The target is a DUF4258 domain-containing protein from Thermoproteota, possibly a single domain of it: MVVLSPLYSLHVSKHARERMEERRVSLDEVIEALEDPVQIVYDEENDVYLALGSNEIAVVYAARGRVVEIVTVLRRQEYEALVGRLQGRRYKVVY

The starting binder is a nanobody, numbered sequentially along its chain: EVQLVESGGGLVQPGGSLTLSCAASGSISSFAVTAWYRQAPGKKRELVAGITSRGSTYYADSVKGRFTISRDNAKNSVYLQMNSLRAEDTAVYYCAVILTIYDPRPHWGQGTLVTVSS

Here is the predicted structure of the unmutated complex.
């Protein structure tokens, strides 16, 4: 478990670690995306947020109180395809 | 808890302009995101414009080129300049903030009504 701030604990799932390795995305790049988002959407069906960072890395995460679980990471193109499929269903633009 | 107070709404003719203001209470000096949303009668609330802590901006396609979001950190305030107003811009406009991406639930203001009508 990685602590990113005094109020929150970050947990990277096994799946997310595998995707990060495959895509050569570092933990620093994940943190950067979360701290400088250009878009945040909420997937109501899966109860997860998707944050696209200015570094073009998208992070799918679940916010459970003070624990934030990184579910997976995506490149911008994959993110855009996913959000396009979600639009008009259980999908809310948070930002 | 942040408190947000919107102002500047009112009745304006098509083609007119309004400036909305959102003042934050407390000592919050940076938000992850500050944004304007609107809700027309019978419609879902929609994002209109936003600005991140780093100054990056977003605009909905329907307002792009007509609306400008800006922030004055010294005054703890965010503004929405609305130009070339149209009847479809009629809505209650809400200021909202996301304090941190790690709990990205928005904190909402009370709303200010904008009516665009002859």

All structures and binding effects here are computed rather than measured, and could be mistaken.

## Design 1: positions 56 and 103

Once serine 56 to phenylalanine and aspartate 103 to threonine are in place, the nanobody is predicted to bind more loosely. Originally, Ser56 in CDR2 has no steady partner, and Asp103 in CDR3 only grazes target Tyr8. The variant cannot be placed reliably on the target, and neither mutation can be singled out. The starting design remains the incumbent, the best so far.

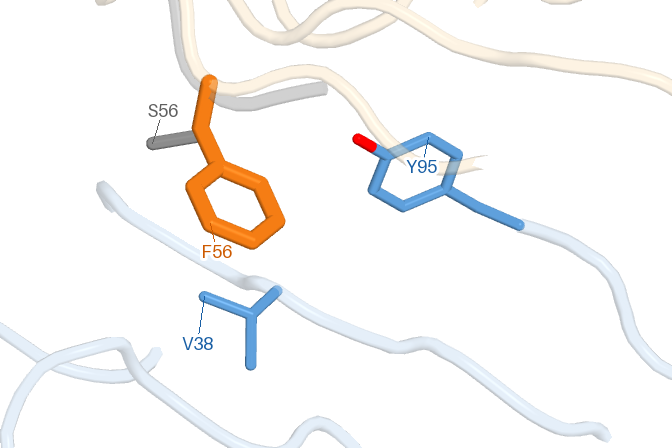
Serine 56 to phenylalanine, overlaid on the earlier pose, with the old side chain gray, the new one orange, and target Val38 and Tyr95 blue. Each close-up shows one of several predicted models, with close polar atoms joined by dashes; a bond that most other predictions lack is treated as absent in the text.

## Design 2: positions 101 and 103

The short version for isoleucine 101 to leucine with aspartate 103 to isoleucine: likely worse binding. Ile101 in CDR3 rests against target Leu34, Ile40 and Tyr61, and its backbone hydrogen-bonds to that tyrosine. Leucine's different branching may fit this hydrophobic patch less well, but two mutations and an uncertain pose leave the cause open.

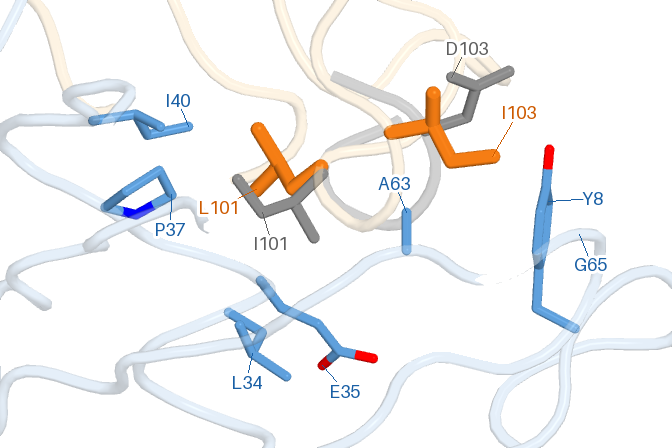
Isoleucine 101 to leucine and aspartate 103 to isoleucine, with target Tyr8, Leu34 and Ile40.

## Design 3: position 101

Isoleucine 101 to proline is predicted to be affinity-lowering. Proline shortens the reach toward the same patch and restricts the loop's backbone. Either could matter, but no dependable pose emerges to show how.

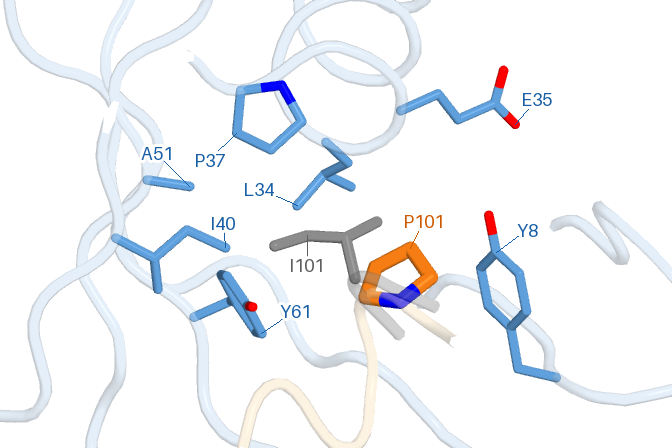
Isoleucine 101 to proline, with target Leu34, Ile40 and Tyr61.

## Design 4: position 52

The thing to know about threonine 52 to tryptophan is that it weakens the modelled interaction. Thr52 in CDR2 brushes target Asp36, Pro37 and Tyr95. The variant has no settled pose, perhaps because a double ring needs more room than this spot offers.

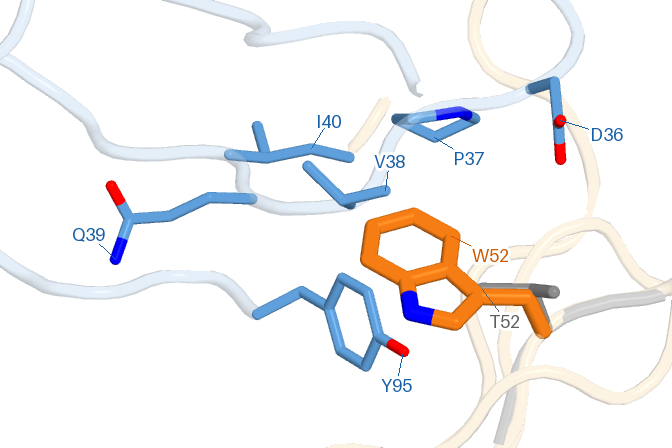
Threonine 52 to tryptophan, overlaid on the earlier pose, with target Asp36, Pro37 and Tyr95.

## Design 5: position 33

Once valine 33 is mutated to glutamate, the nanobody is expected to bind far more loosely. Val33 in CDR1 lies against target Tyr95. The variant's placement is uncertain, but burying a charge at this nonpolar contact would plausibly be costly.

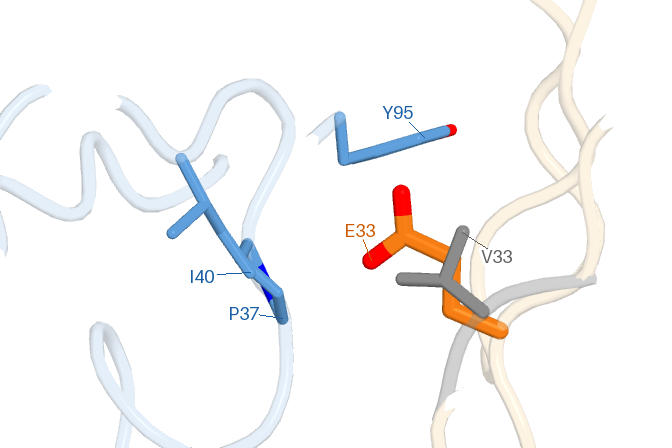
Valine 33 to glutamate, overlaid on the earlier pose, with target Pro37, Ile40 and Tyr95.

## Design 6: positions 52 and 105

In short, threonine 52 to tyrosine with arginine 105 to leucine gives worse predicted binding. Both original residues make only glancing contacts, Arg105 in CDR3 with target Tyr49, and the variant finds no convincing pose. A ring at 52 may again be too bulky, though the mutation at 105 could also contribute.

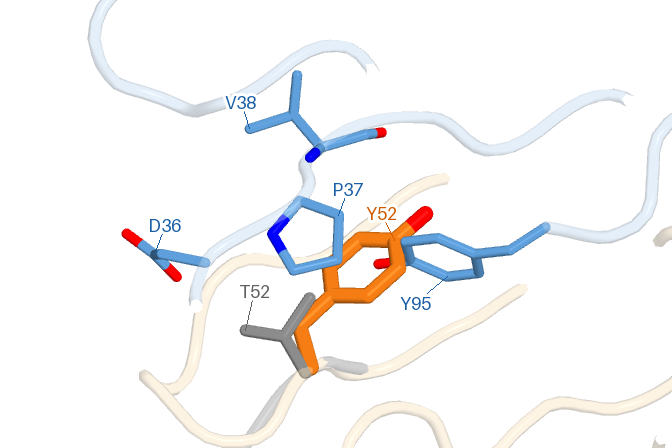
Threonine 52 to tyrosine, overlaid on the earlier pose, with target Asp36, Pro37 and Tyr95.

## Design 7: positions 58 and 101

Tyrosine 58 to asparagine with isoleucine 101 to proline is computed to be strongly affinity-enhancing. Where Tyr58 in CDR2 merely skims target Tyr95, Asn58 hydrogen-bonds to the backbone of target Val38, in a strand. Pro101 keeps the backbone bond to target Tyr61 but trades isoleucine's packing for contact with target Tyr8. Binder Arg54 gains target Glu35, while binder Tyr102 leaves target Leu4 and Val68 for Arg66.

Proline alone fares worse in design 3, so Asn58 makes the difference between those two variants. Whether proline helps alongside it is untested. Both mutations carry forward in the new incumbent.

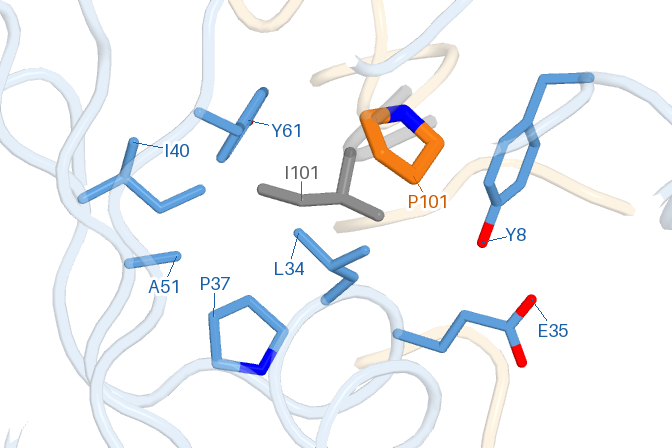
Isoleucine 101 to proline, with target Tyr8, Leu34 and Tyr61.

## Design 8: position 58

The point about asparagine 58 to tryptophan is that it greatly weakens the predicted interaction. The amide that bonds to target Val38 is gone, and no reliable pose remains. Together with the tyrosine result, this suggests that a small polar group suits the site better than an aromatic ring.

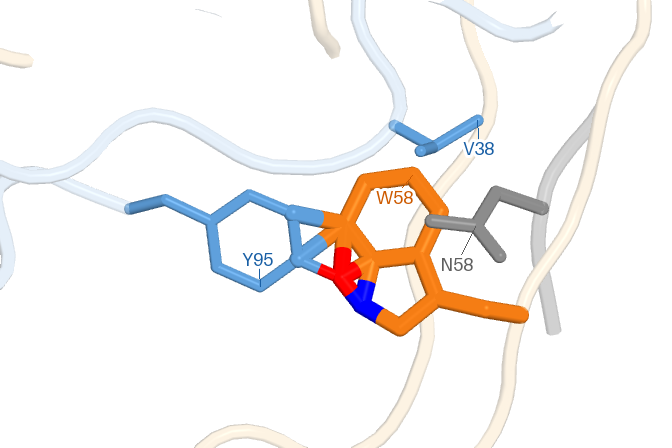
Asparagine 58 to tryptophan, with target Val38 and Tyr95.

## Design 9: position 32

Once alanine 32 is mutated to leucine, the nanobody is predicted to bind more tightly. Ala32 in CDR1 scarcely reaches target Glu35, whereas Leu32 settles against both that helix residue and target Pro37 in the adjoining loop. The longer hydrophobic side chain probably fills unused space. This design becomes the incumbent.

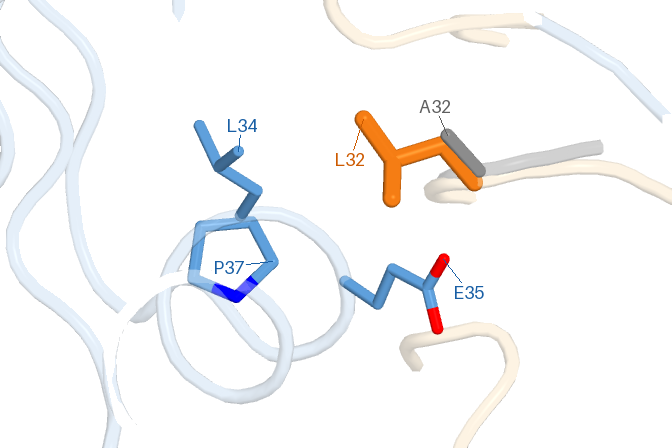
Alanine 32 to leucine, with target Leu34, Glu35 and Pro37.

## Design 10: position 102

The short version for tyrosine 102 to aspartate: likely no change. Tyr102 in CDR3 contacts target Tyr8, Gly65 and Arg66, hydrogen-bonding to the last. Asp102 loses that bond and the Gly65 contact but keeps the other packing, while binder Thr100 picks up target Leu7. The ring appears dispensable here, but the incumbent stays, with tyrosine.

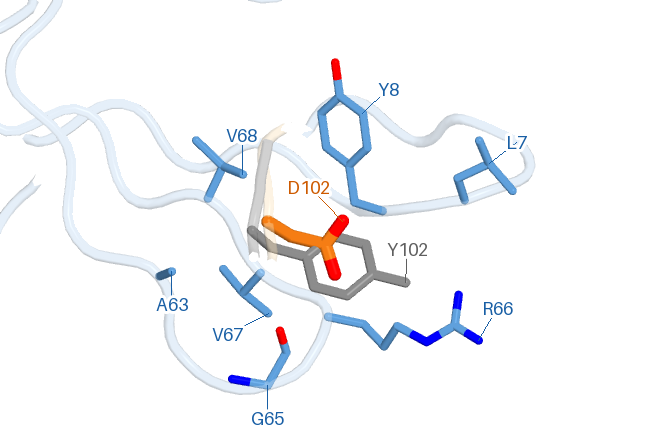
Tyrosine 102 to aspartate, with target Tyr8, Gly65 and Arg66.

## Design 11: position 104

Proline 104 to glycine is modelled as affinity-preserving. Pro104 in CDR3 leans on target Ile40 and Tyr49, whereas Gly104 makes a backbone hydrogen bond to Tyr49. Binder Ile98 and Pro101 also gain contacts with target Val94 and Tyr61, respectively, which may offset the lost packing. The mutation is not carried forward.

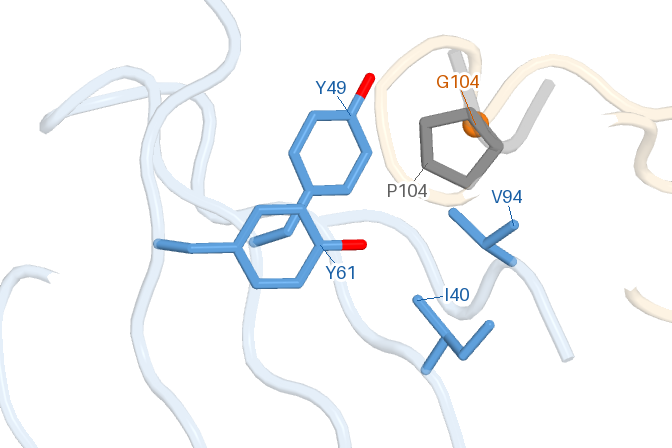
Proline 104 to glycine, with target Ile40, Tyr49, Tyr61 and Val94.

## Design 12: position 33

The thing to know about valine 33 to tryptophan is that it sharply weakens the computed interaction. Trp33 still meets target Tyr95, but the nanobody shifts. Its CDR3 gains contacts, while its Leu32 loses target Glu35 and its Thr52 loses target Asp36. With glutamate also faring badly, position 33 seems to need something both compact and nonpolar.

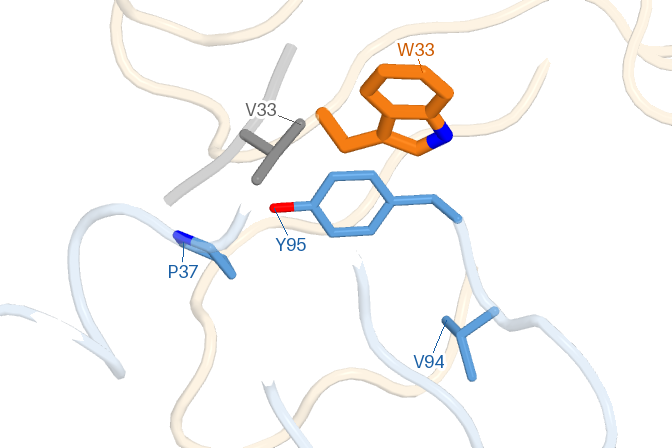
Valine 33 to tryptophan, with target Pro37, Val94 and Tyr95.

## Design 13: position 56

With serine 56 mutated to glycine, the nanobody is expected to bind more tightly. In the incumbent, Ser56 hydrogen-bonds to target Asp36; Gly56 instead bonds through its backbone to target Tyr95. Binder Thr52 likewise moves from Asp36 to Tyr95, framework Leu47 gains target Val93, and binder Arg54 swaps a salt bridge from target Glu35 to Glu32. Glycine's flexibility may let CDR2 lie closer to the target's terminal strand. This design becomes the incumbent.

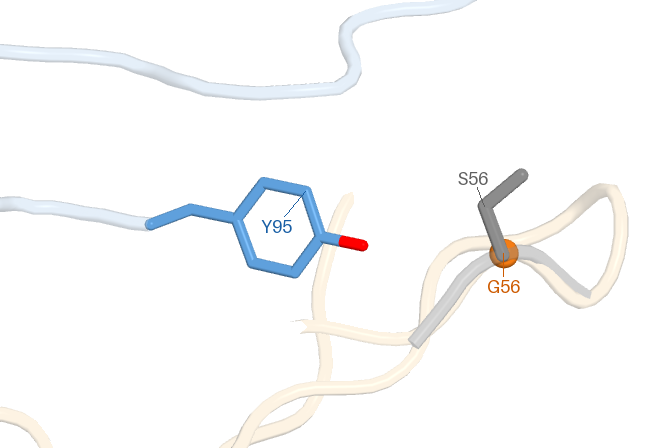
Serine 56 to glycine, with the old binder overlaid on the new pose beside target Tyr95.

## Design 14: position 52

In brief, threonine 52 to tryptophan on this incumbent gives far worse predicted binding. Thr52 contacts target Tyr95, and Trp52 adds target Pro37, Val38 and Ile40. However, binder Leu32, Leu47 and Arg54 lose their hold on target Glu35, Val93 and Glu32, respectively. The large ring apparently gains its contacts at its neighbors' expense.

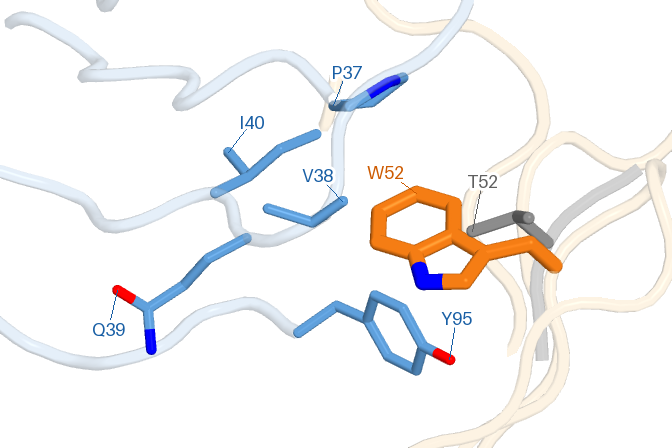
Threonine 52 to tryptophan, with target Pro37, Val38, Ile40 and Tyr95.

## Design 15: position 58

Asparagine 58 to tyrosine is predicted to be strongly affinity-lowering. By now, Asn58 sits against target Tyr95 and hydrogen-bonds to its backbone. Tyr58 hardly reaches that residue, and the pose shifts: binder Thr52 moves to target Asp36 and Pro37, framework Tyr37 loses its bond to the backbone of target Val94, and binder Leu47 loses target Val93. Asparagine thus seems to help align the nanobody along this strand.

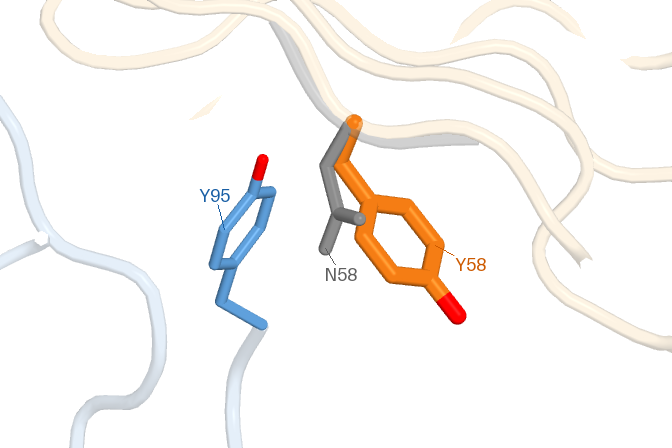
Asparagine 58 to tyrosine, with the old binder overlaid on the new pose beside target Tyr95.

## Design 16: position 101

The point about proline 101 to glutamate is that it weakens the modelled interaction. Pro101 now rests on target Leu34 and Glu35. Glu101 keeps the backbone bond to target Tyr61 and touches target Tyr8 and Leu34, but brings its negative charge close to Glu35, so repulsion is a plausible cause. Binder Arg54 also loses its salt bridge to target Glu32, and some packing on target Val93 and Tyr95 disappears. The incumbent keeps proline.

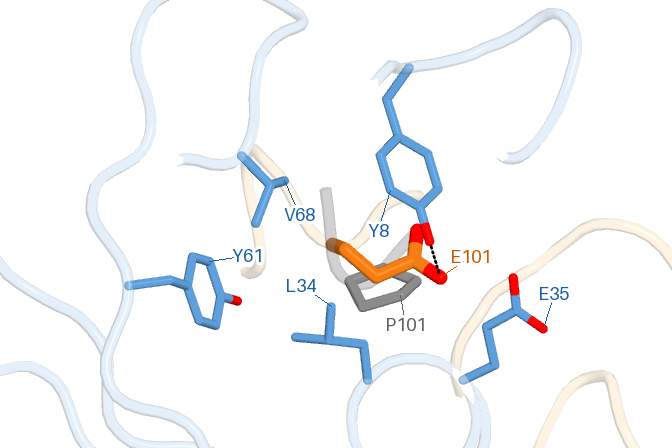
Proline 101 to glutamate, with target Tyr8, Leu34, Glu35 and Tyr61.

## What the target favors

The best design overall, predicted to bind far better than the start, carries alanine 32 to leucine, serine 56 to glycine, tyrosine 58 to asparagine and isoleucine 101 to proline.

Its sequence is: EVQLVESGGGLVQPGGSLTLSCAASGSISSFLVTAWYRQAPGKKRELVAGITSRGGTNYADSVKGRFTISRDNAKNSVYLQMNSLRAEDTAVYYCAVILTPYDPRPHWGQGTLVTVSS

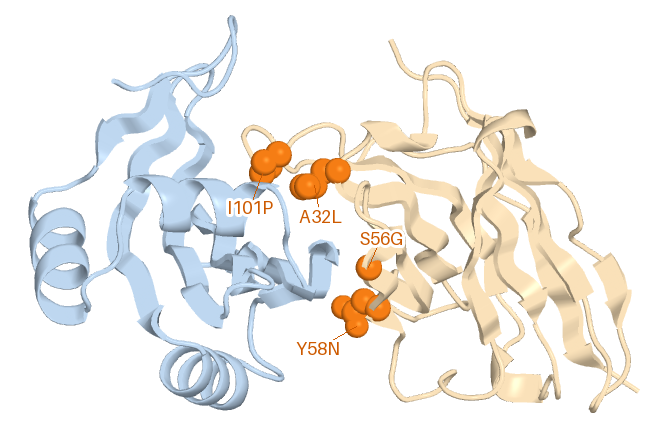
The whole final complex, with the target pale blue, the binder pale orange, and side chains that differ from the start as orange spheres.

The predictions favor a close fit around the target's terminal strand, Val93 to Tyr95. On the binder, that means compact, nonpolar Val33, small Thr52, flexible Gly56 and hydrogen-bonding Asn58, supported by framework Tyr37 and Leu47. Along the target's helix and loop from Glu32 to Pro37, they favor leucine over alanine at binder position 32, while binder Arg54 pairs with target Glu32 and Asp36.

In CDR3, position 101 supplies a backbone bond to target Tyr61 and nonpolar packing on target Leu34, though proline comes out ahead only in company with Asn58. Binder positions 102 and 104 each tolerate the one substitution tried. The predictions argue against large aromatic rings at binder positions 33, 52 and 58, and against negative charge at 33 or 101.